User: What are we starting from, and how does it sit on the target?

Target, a DUF4176 domain-containing protein from Bacillota: MWNGLLPVGSIVMLEGGNERLMIIGNCIVKEADHSKIFDYAGCLFPTGYKDADHIYMFNREKISRVYCVGYLDDEADGWLDKMEDNLKGLRDGTIKVDL

Starting nanobody: QVQLVESGGGLVQAGGSLRLSCAASGRTLSIFAVGWFRQAPGKEREIVGAIAPLSDETYYADSVRGRVTISRDYAQNTVYLQMNSLKPEDTAVYYCAAQGGYAGDLELRESDLDYWGQGTQVTVSS

Predicted structure:
């Protein structure tokens, strides 16, 4: 499966899923529980953002299919590299969540 | 907002079966992860199982695995908990709860749930 971070705008399906998701964010920390750290936030494709109840958080291991990789340029690559570093630090405890 | 109402509880003999319902109003329940929880007298509320939005993948706690099934009825906007081979230790108040913004993990903790029903009593007699 896809092991690197996908850029925002990528369209994926999760394991067992029947709806496509569009990735709208990387490196997500759940406010209610800062130990819950996710690679992605996504919304339903093609309908897009509706409200917080329609924002889904997931890790790369849950992705069963990638339909489209979002637009990538040097700036987006730099952002993804930064988010990979942040995810590593959050998961191994070397970085703490700022409130 | 979504409002959840459990039903189907009652008194049942050990070894019997019971189906609980979690009916929703206000929003379509299929967009939420839905968990079933139970609280026995003097105990902490614990997860029984959960069903994912979008995929209907299920999770069951070890204490009930093989004895329960969670399913959805999309037309009735309802999630069910089918319980078989009931034991006296299954006696508890059973709650359904829903998580907005599903976070990809069906081992839901109480703090992960945004919307709760009022609960329905299940009593299993020996």
């Amino acid at each position: 499966m896809w092991n690197g971070l996908l850029p925002v705008g990528s369209i994926v399906m999760l394991e067992g899923g029947n709806e496509r998701l569009m990735i709208i964010g990387n490196c997500i920390v759940k406010e209610a529980d800062h130990s819950k750290i996710f690679d992605y936030a996504g919304c339903l494709f093609p309908t897009g953002y509706k409200d917080a109840d329609h924002i889904y958080m997931f890790n790369r291991e849950k992705i069963s299919r990638v339909y489209c990789v979002g637009y990538l340029d040097d700036e987006a690559d730099g952002w993804l590299d930064k988010m990979e570093d942040n995810l590593k630090g959050l998961r191994d405890g070397t970085i703490k969540v700022d409130l | 907002q979504v409002q959840l109402v459990e039903s189907g509880g009652g008194l049942v003999q050990a070894g019997g079966s019971l189906r609980l319902s979690c009916a929703a109003s206000g929003r379509t329940l299929s967009i939420f992860a839905v968990g079933w929880f139970r609280q026995a007298p003097g105990k902490e509320r614990e997860i029984v199982g959960a069903i994912a939005p979008l995929s209907d993948e299920t999770y069951y706690a070890d204490s009930v695995r093989g004895r329960v099934t969670i399913s959805r009825d999309y037309a009735q906007n309802t999630v069910y908990l089918q319980m078989n081979s009931l034991k006296p230790e299954d006696t508890a108040v059973y709650y359904c709860a829903a998580q907005g913004g599903y976070a990809g993990d069906l081992e839901l903790r109480e703090s992960d749930l945004d919307y709760w029903g009022q609960g329905t009593q299940v009593t299993v007699s020996s």

Model: It has no reliably predicted position on the target. All structures and binding changes here are computed, not measured. Numbering runs sequentially along each chain, without an antibody scheme, and every mutation is in the binder.

User: True or false: Leu54 to Val, in CDR2, would outperform the starting design.

Model: False, it is predicted to underperform. Neither version docks convincingly, so contacts cannot say why.

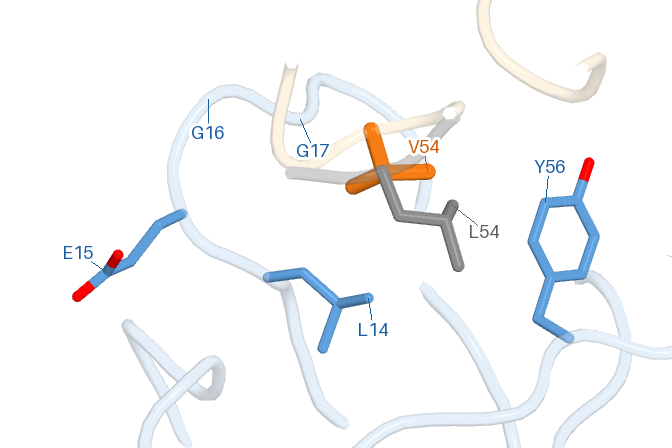
Leu54 to Val near target Leu14 and Tyr56, with the old binder overlaid on the new pose: old side chain gray, new orange, target blue. Dashes in these pictures mark polar contacts in a single prediction; some don't hold up in repeat predictions, and the text doesn't count them.

User: Is Leu54 to Ser a gain-of-affinity mutation?

Model: No, predicted affinity falls. The smaller, polar side chain leaves the placement unresolved.

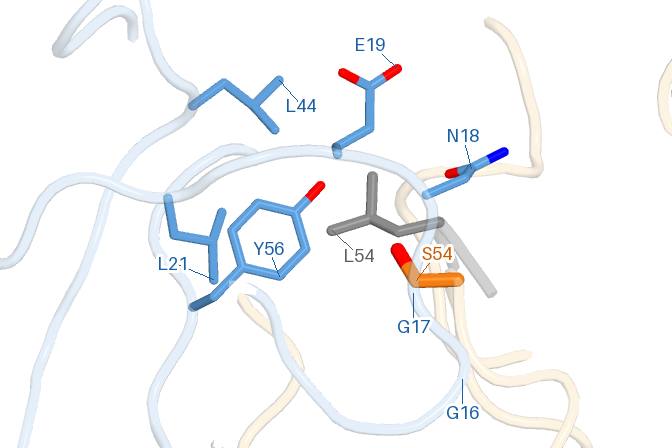
Leu54 to Ser, with target Glu19, Leu21 and Tyr56.

User: Is it correct that Phe32 to His in CDR1, with Gly101 to Ser in CDR3, beats the start?

Model: Incorrect; the modelled mutant underperforms. There is still no dependable interface to interpret.

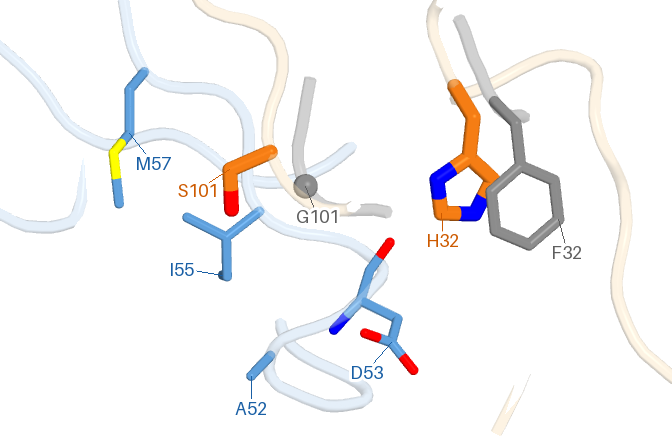
Phe32 to His and Gly101 to Ser, with target Asp53 and Ile55.

User: Tell me what Tyr102 to Arg plus Tyr115 to Glu does to affinity.

Model: Lowers it, in the prediction. Trading two CDR3 aromatics for charges yields no settled pose, so the start remains the current lead.

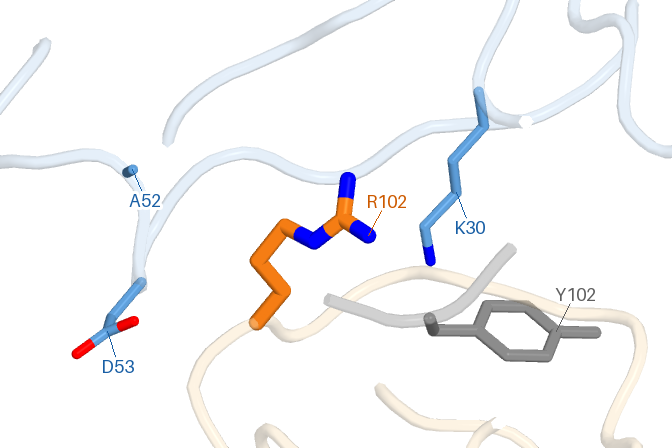
Tyr102 to Arg near target Lys30 and Asp53, with the old binder overlaid.

User: Does Arg27 to Ser with Ser55 to Met make the binder stickier?

Model: Yes, far stickier by prediction, and this becomes the current lead. A credible pose emerges, with CDR2's Met55 against Leu14 on a target strand, while CDR1's Ser27 makes no lasting contact. Methionine's flexible, nonpolar chain plausibly suits that leucine, but removing the arginine may also matter.

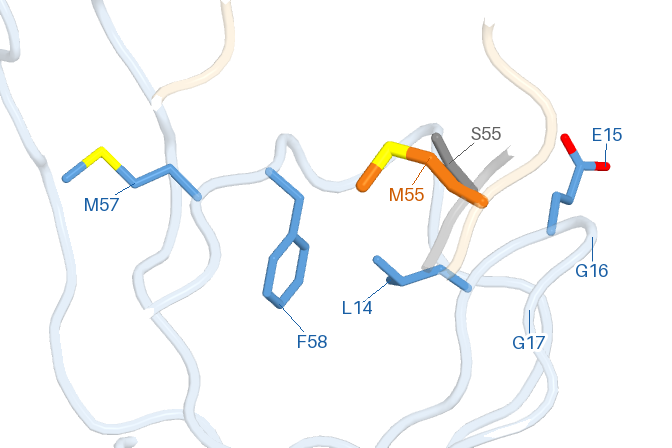
Ser55 to Met near target Leu14 and Phe58, with the old binder overlaid.

User: True or false: Asp56 to Asn with Gly101 to Leu would outperform the current lead.

Model: False, it is expected to do far worse. Binder Asp56 had a backbone hydrogen bond with target Glu15, despite their like charges, and binder Gly101 had one with target Asp53. The mutant has no reliable pose. Leucine may crowd that close backbone approach, though neither mutation is isolated.

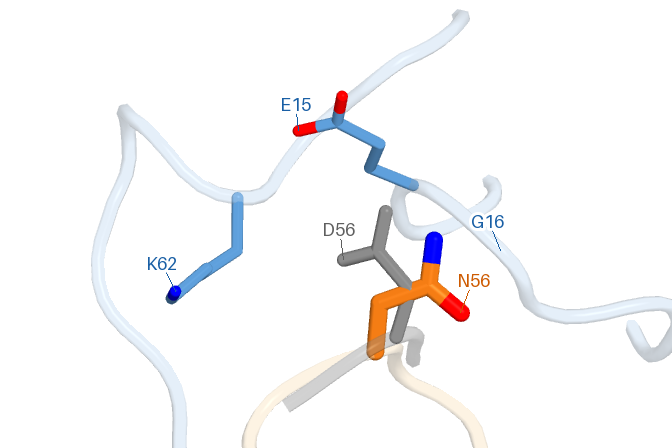
Asp56 to Asn, with target Glu15, Gly16 and Lys62.

User: On this background, is Leu54 to Val a gain-of-affinity mutation?

Model: Yes, predicted affinity improves, making this the current lead. Valine keeps leucine's contacts with target Glu19, Leu21 and Tyr56. In CDR1, Ser30 switches its hydrogen bond from target Asn18 to Glu19, which binder Ile31 now also touches. The shorter side chain may let the loops settle closer. The same mutation hurt the starting design, so its value depends on context.

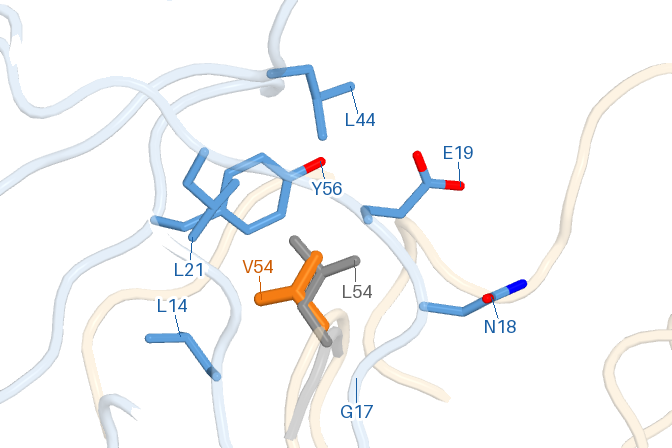
Leu54 to Val, with target Glu19, Leu21 and Tyr56.

User: Is it correct that Val54 to Ser outperforms the current lead?

Model: Incorrect; it falls far behind in the model, and the placement becomes uncertain. Serine probably offers too little nonpolar surface to replace valine against target Leu21 and Tyr56.

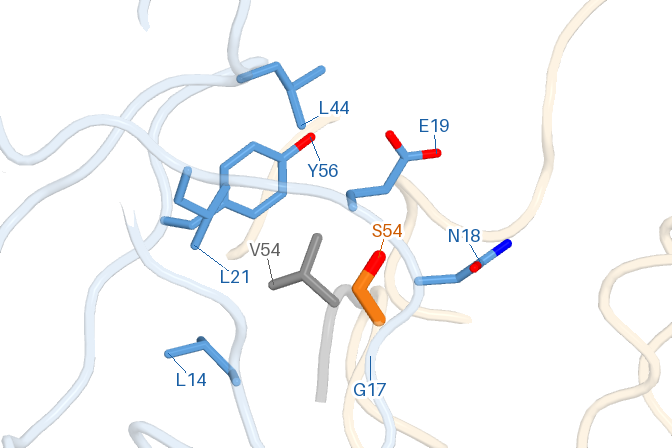
Val54 to Ser, overlaid on the earlier pose, with target Leu21 and Tyr56.

User: Tell me what Ile31 to Leu plus Tyr102 to Ile does to affinity.

Model: Lowers it sharply, as computed. Leu31 keeps isoleucine's contacts and adds target His54. Tyr102 lay against target Tyr56 and formed backbone hydrogen bonds with target Ile55 and Met57; Ile102 touches only target Lys30. Binder Asp105 gains a salt bridge to target Lys36, but Asp56 loses one to target Lys62, and Ser30 and Val54 each lose a contact. The disrupted CDR3 backbone pairing is a likely, unproven cause.

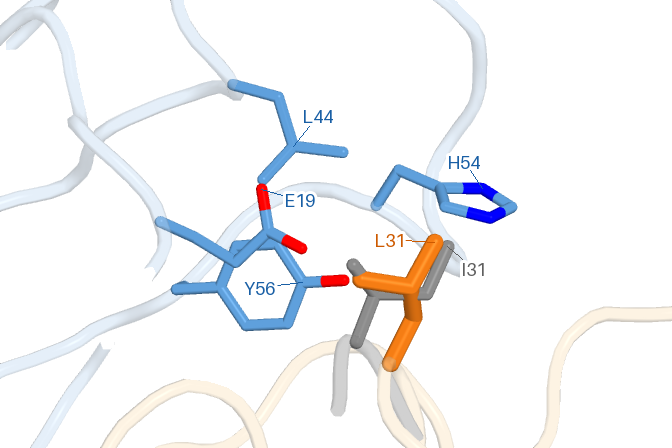
Ile31 to Leu, with target Glu19, Leu44, His54 and Tyr56.

User: Does Ser30 to Phe make it stickier?

Model: No, the prediction is less sticky. Serine's hydrogen bond to target Glu19 disappears, and the ring merely grazes target Asn18. A new backbone hydrogen bond from binder Gly104 to target Lys36 apparently does not compensate.

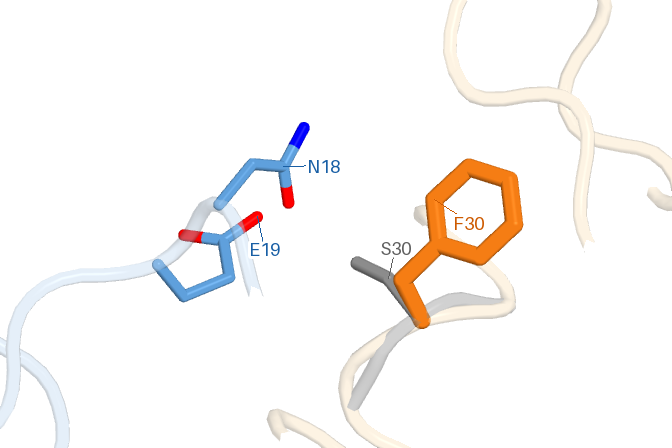
Ser30 to Phe, with target Asn18 and Glu19.

User: True or false: Ile31 to Tyr with Asp56 to Asn would outperform the current lead.

Model: False, it is predicted to underperform. Tyr31 retains isoleucine's contacts and adds target His54. Asn56 keeps its backbone bond to target Glu15 and removes the charge repulsion, but forfeits the salt bridge to target Lys62. Elsewhere the binder gains contacts with target Asp53 and Lys36, while losing Ser30's hydrogen bond and framework Tyr74's bond to target Gly16. Those losses may outweigh the gains, though the two mutations cannot be separated.

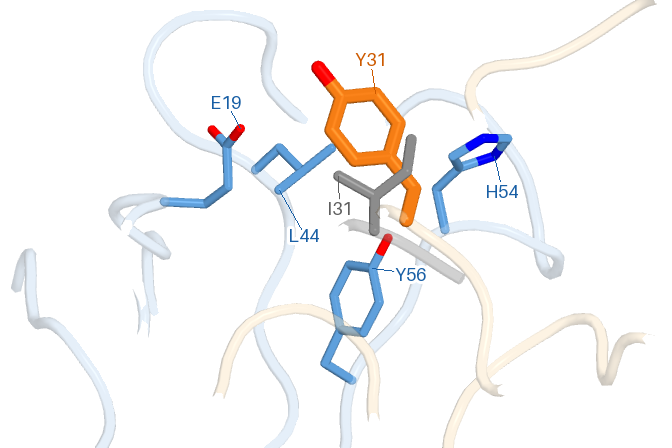
Ile31 to Tyr, with target Glu19, Leu44, His54 and Tyr56.

User: Is Pro53 to Asp a gain-of-affinity mutation?

Model: No, modelled affinity drops steeply, and no trustworthy pose remains. Proline rested on target Tyr56. Aspartate probably suits that aromatic ring poorly, and also removes proline's constraint on CDR2.

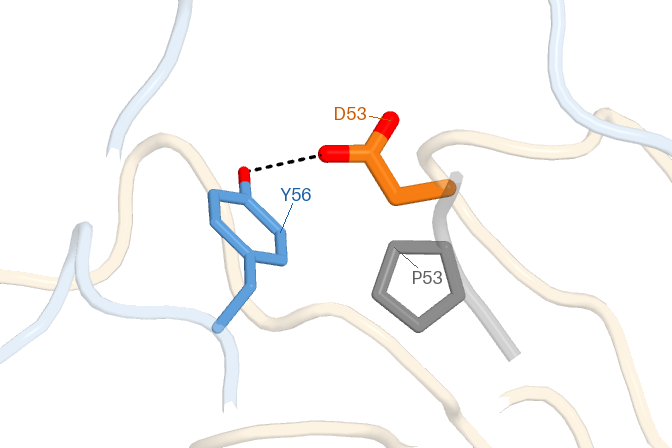
Pro53 to Asp, with target Tyr56.

User: Is it correct that Met55 to Asn with Glu57 to Arg outperforms the current lead?

Model: Incorrect; it is predicted to do far worse, with no clear docking. Met55 covered target Leu14, and Glu57 formed a salt bridge with Lys62 on a target helix. A polar amide by the leucine and a positive charge by the lysine could each be responsible.

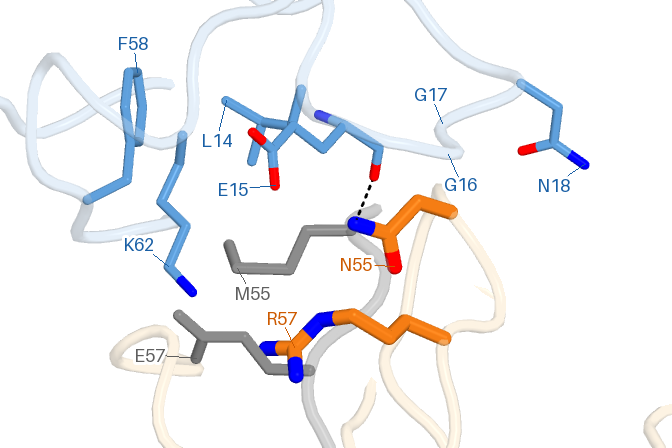
Met55 to Asn and Glu57 to Arg, with target Leu14 and Lys62.

User: Tell me what Gly100 to Tyr does to affinity.

Model: Lowers it greatly, according to the model. Glycine only brushed target Asp53, yet the mutant cannot be placed reliably. Perhaps the ring lacks room, or CDR3 needs glycine's backbone freedom.

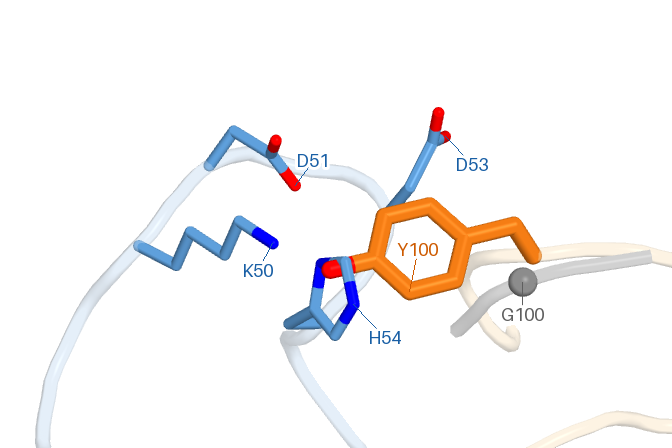
Gly100 to Tyr, overlaid on the earlier pose, with target Asp53 and His54.

User: Does Glu57 to Gln make it stickier?

Model: No, it is expected to be far less sticky, and the pose becomes uncertain. Glutamine is nearly glutamate's shape but neutral, which suggests the salt bridge to target Lys62 matters.

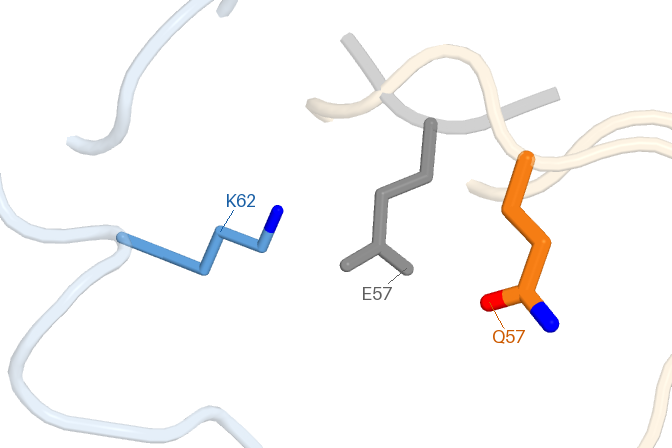
Glu57 to Gln, with target Lys62.

User: True or false: Met55 to Lys with Asp56 to Gln would outperform the current lead.

Model: False, its predicted binding is far weaker, without a dependable pose. The pair puts a charge where methionine met target Leu14 and removes an acid that paired with target Lys62. Either could hurt.

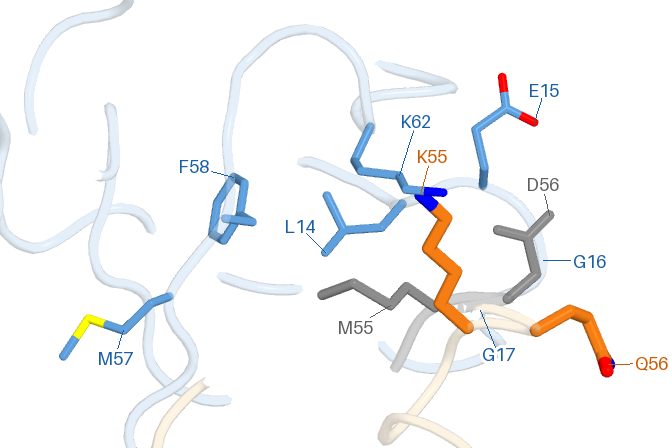
Met55 to Lys and Asp56 to Gln, overlaid on the earlier pose, with target Leu14 and Lys62.

User: Is Gln99 to Arg with Ala103 to Tyr a gain in affinity?

Model: Yes, predicted affinity improves, and this becomes the current lead. Gln99 had no lasting contact, whereas Arg99 forms a salt bridge with target Asp53. Ala103 touched only target Lys30; Tyr103 also reaches target Ile55 and Met57 and hydrogen-bonds to the backbone of target Ala52. Both CDR3 mutations add complementary chemistry, so neither gets sole credit.

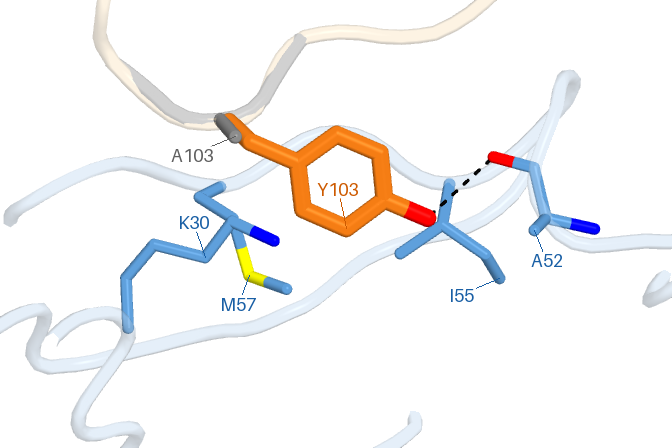
Ala103 to Tyr, with target Lys30, Ala52, Ile55 and Met57.

User: Which design is best overall?

Model: That one, carrying Arg27 to Ser, Leu54 to Val, Ser55 to Met, Gln99 to Arg and Ala103 to Tyr. It has a confidently modelled interface and is predicted to bind far better than the start.

Final nanobody: QVQLVESGGGLVQAGGSLRLSCAASGSTLSIFAVGWFRQAPGKEREIVGAIAPVMDETYYADSVRGRVTISRDYAQNTVYLQMNSLKPEDTAVYYCAARGGYYGDLELRESDLDYWGQGTQVTVSS

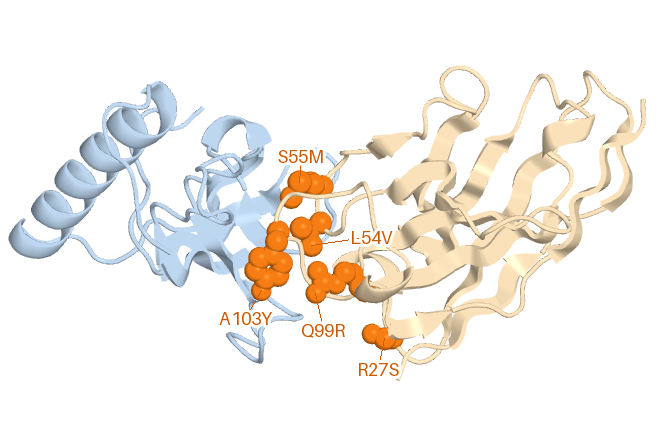
The final complex, target pale blue and binder pale orange, with side chains that differ from the start as orange spheres.

User: What does this target want from a binder?

Model: The predictions favor nonpolar side chains on the target's strand residues Leu14, Leu21, Leu44 and Tyr56, supplied by binder Ile31, Pro53, Val54 and Met55. Beside these, they favor acids at binder positions 56 and 57 for target Lys62, and a small hydrogen-bond donor at 30 for target Glu19.

In CDR3, the favored arrangement has glycines at 100 and 101, Tyr102 pairing its backbone with target Ile55 and Met57, and Tyr103 covering those same residues. Binder Arg99 answers target Asp53, though its benefit is seen only alongside Tyr103.

The predictions argue against polar or charged replacements at binder positions 53 to 55, neutralizing or reversing Glu57, and bulky rings at 30 or 100. They also caution against adding contacts at the expense of existing backbone pairing and salt bridges.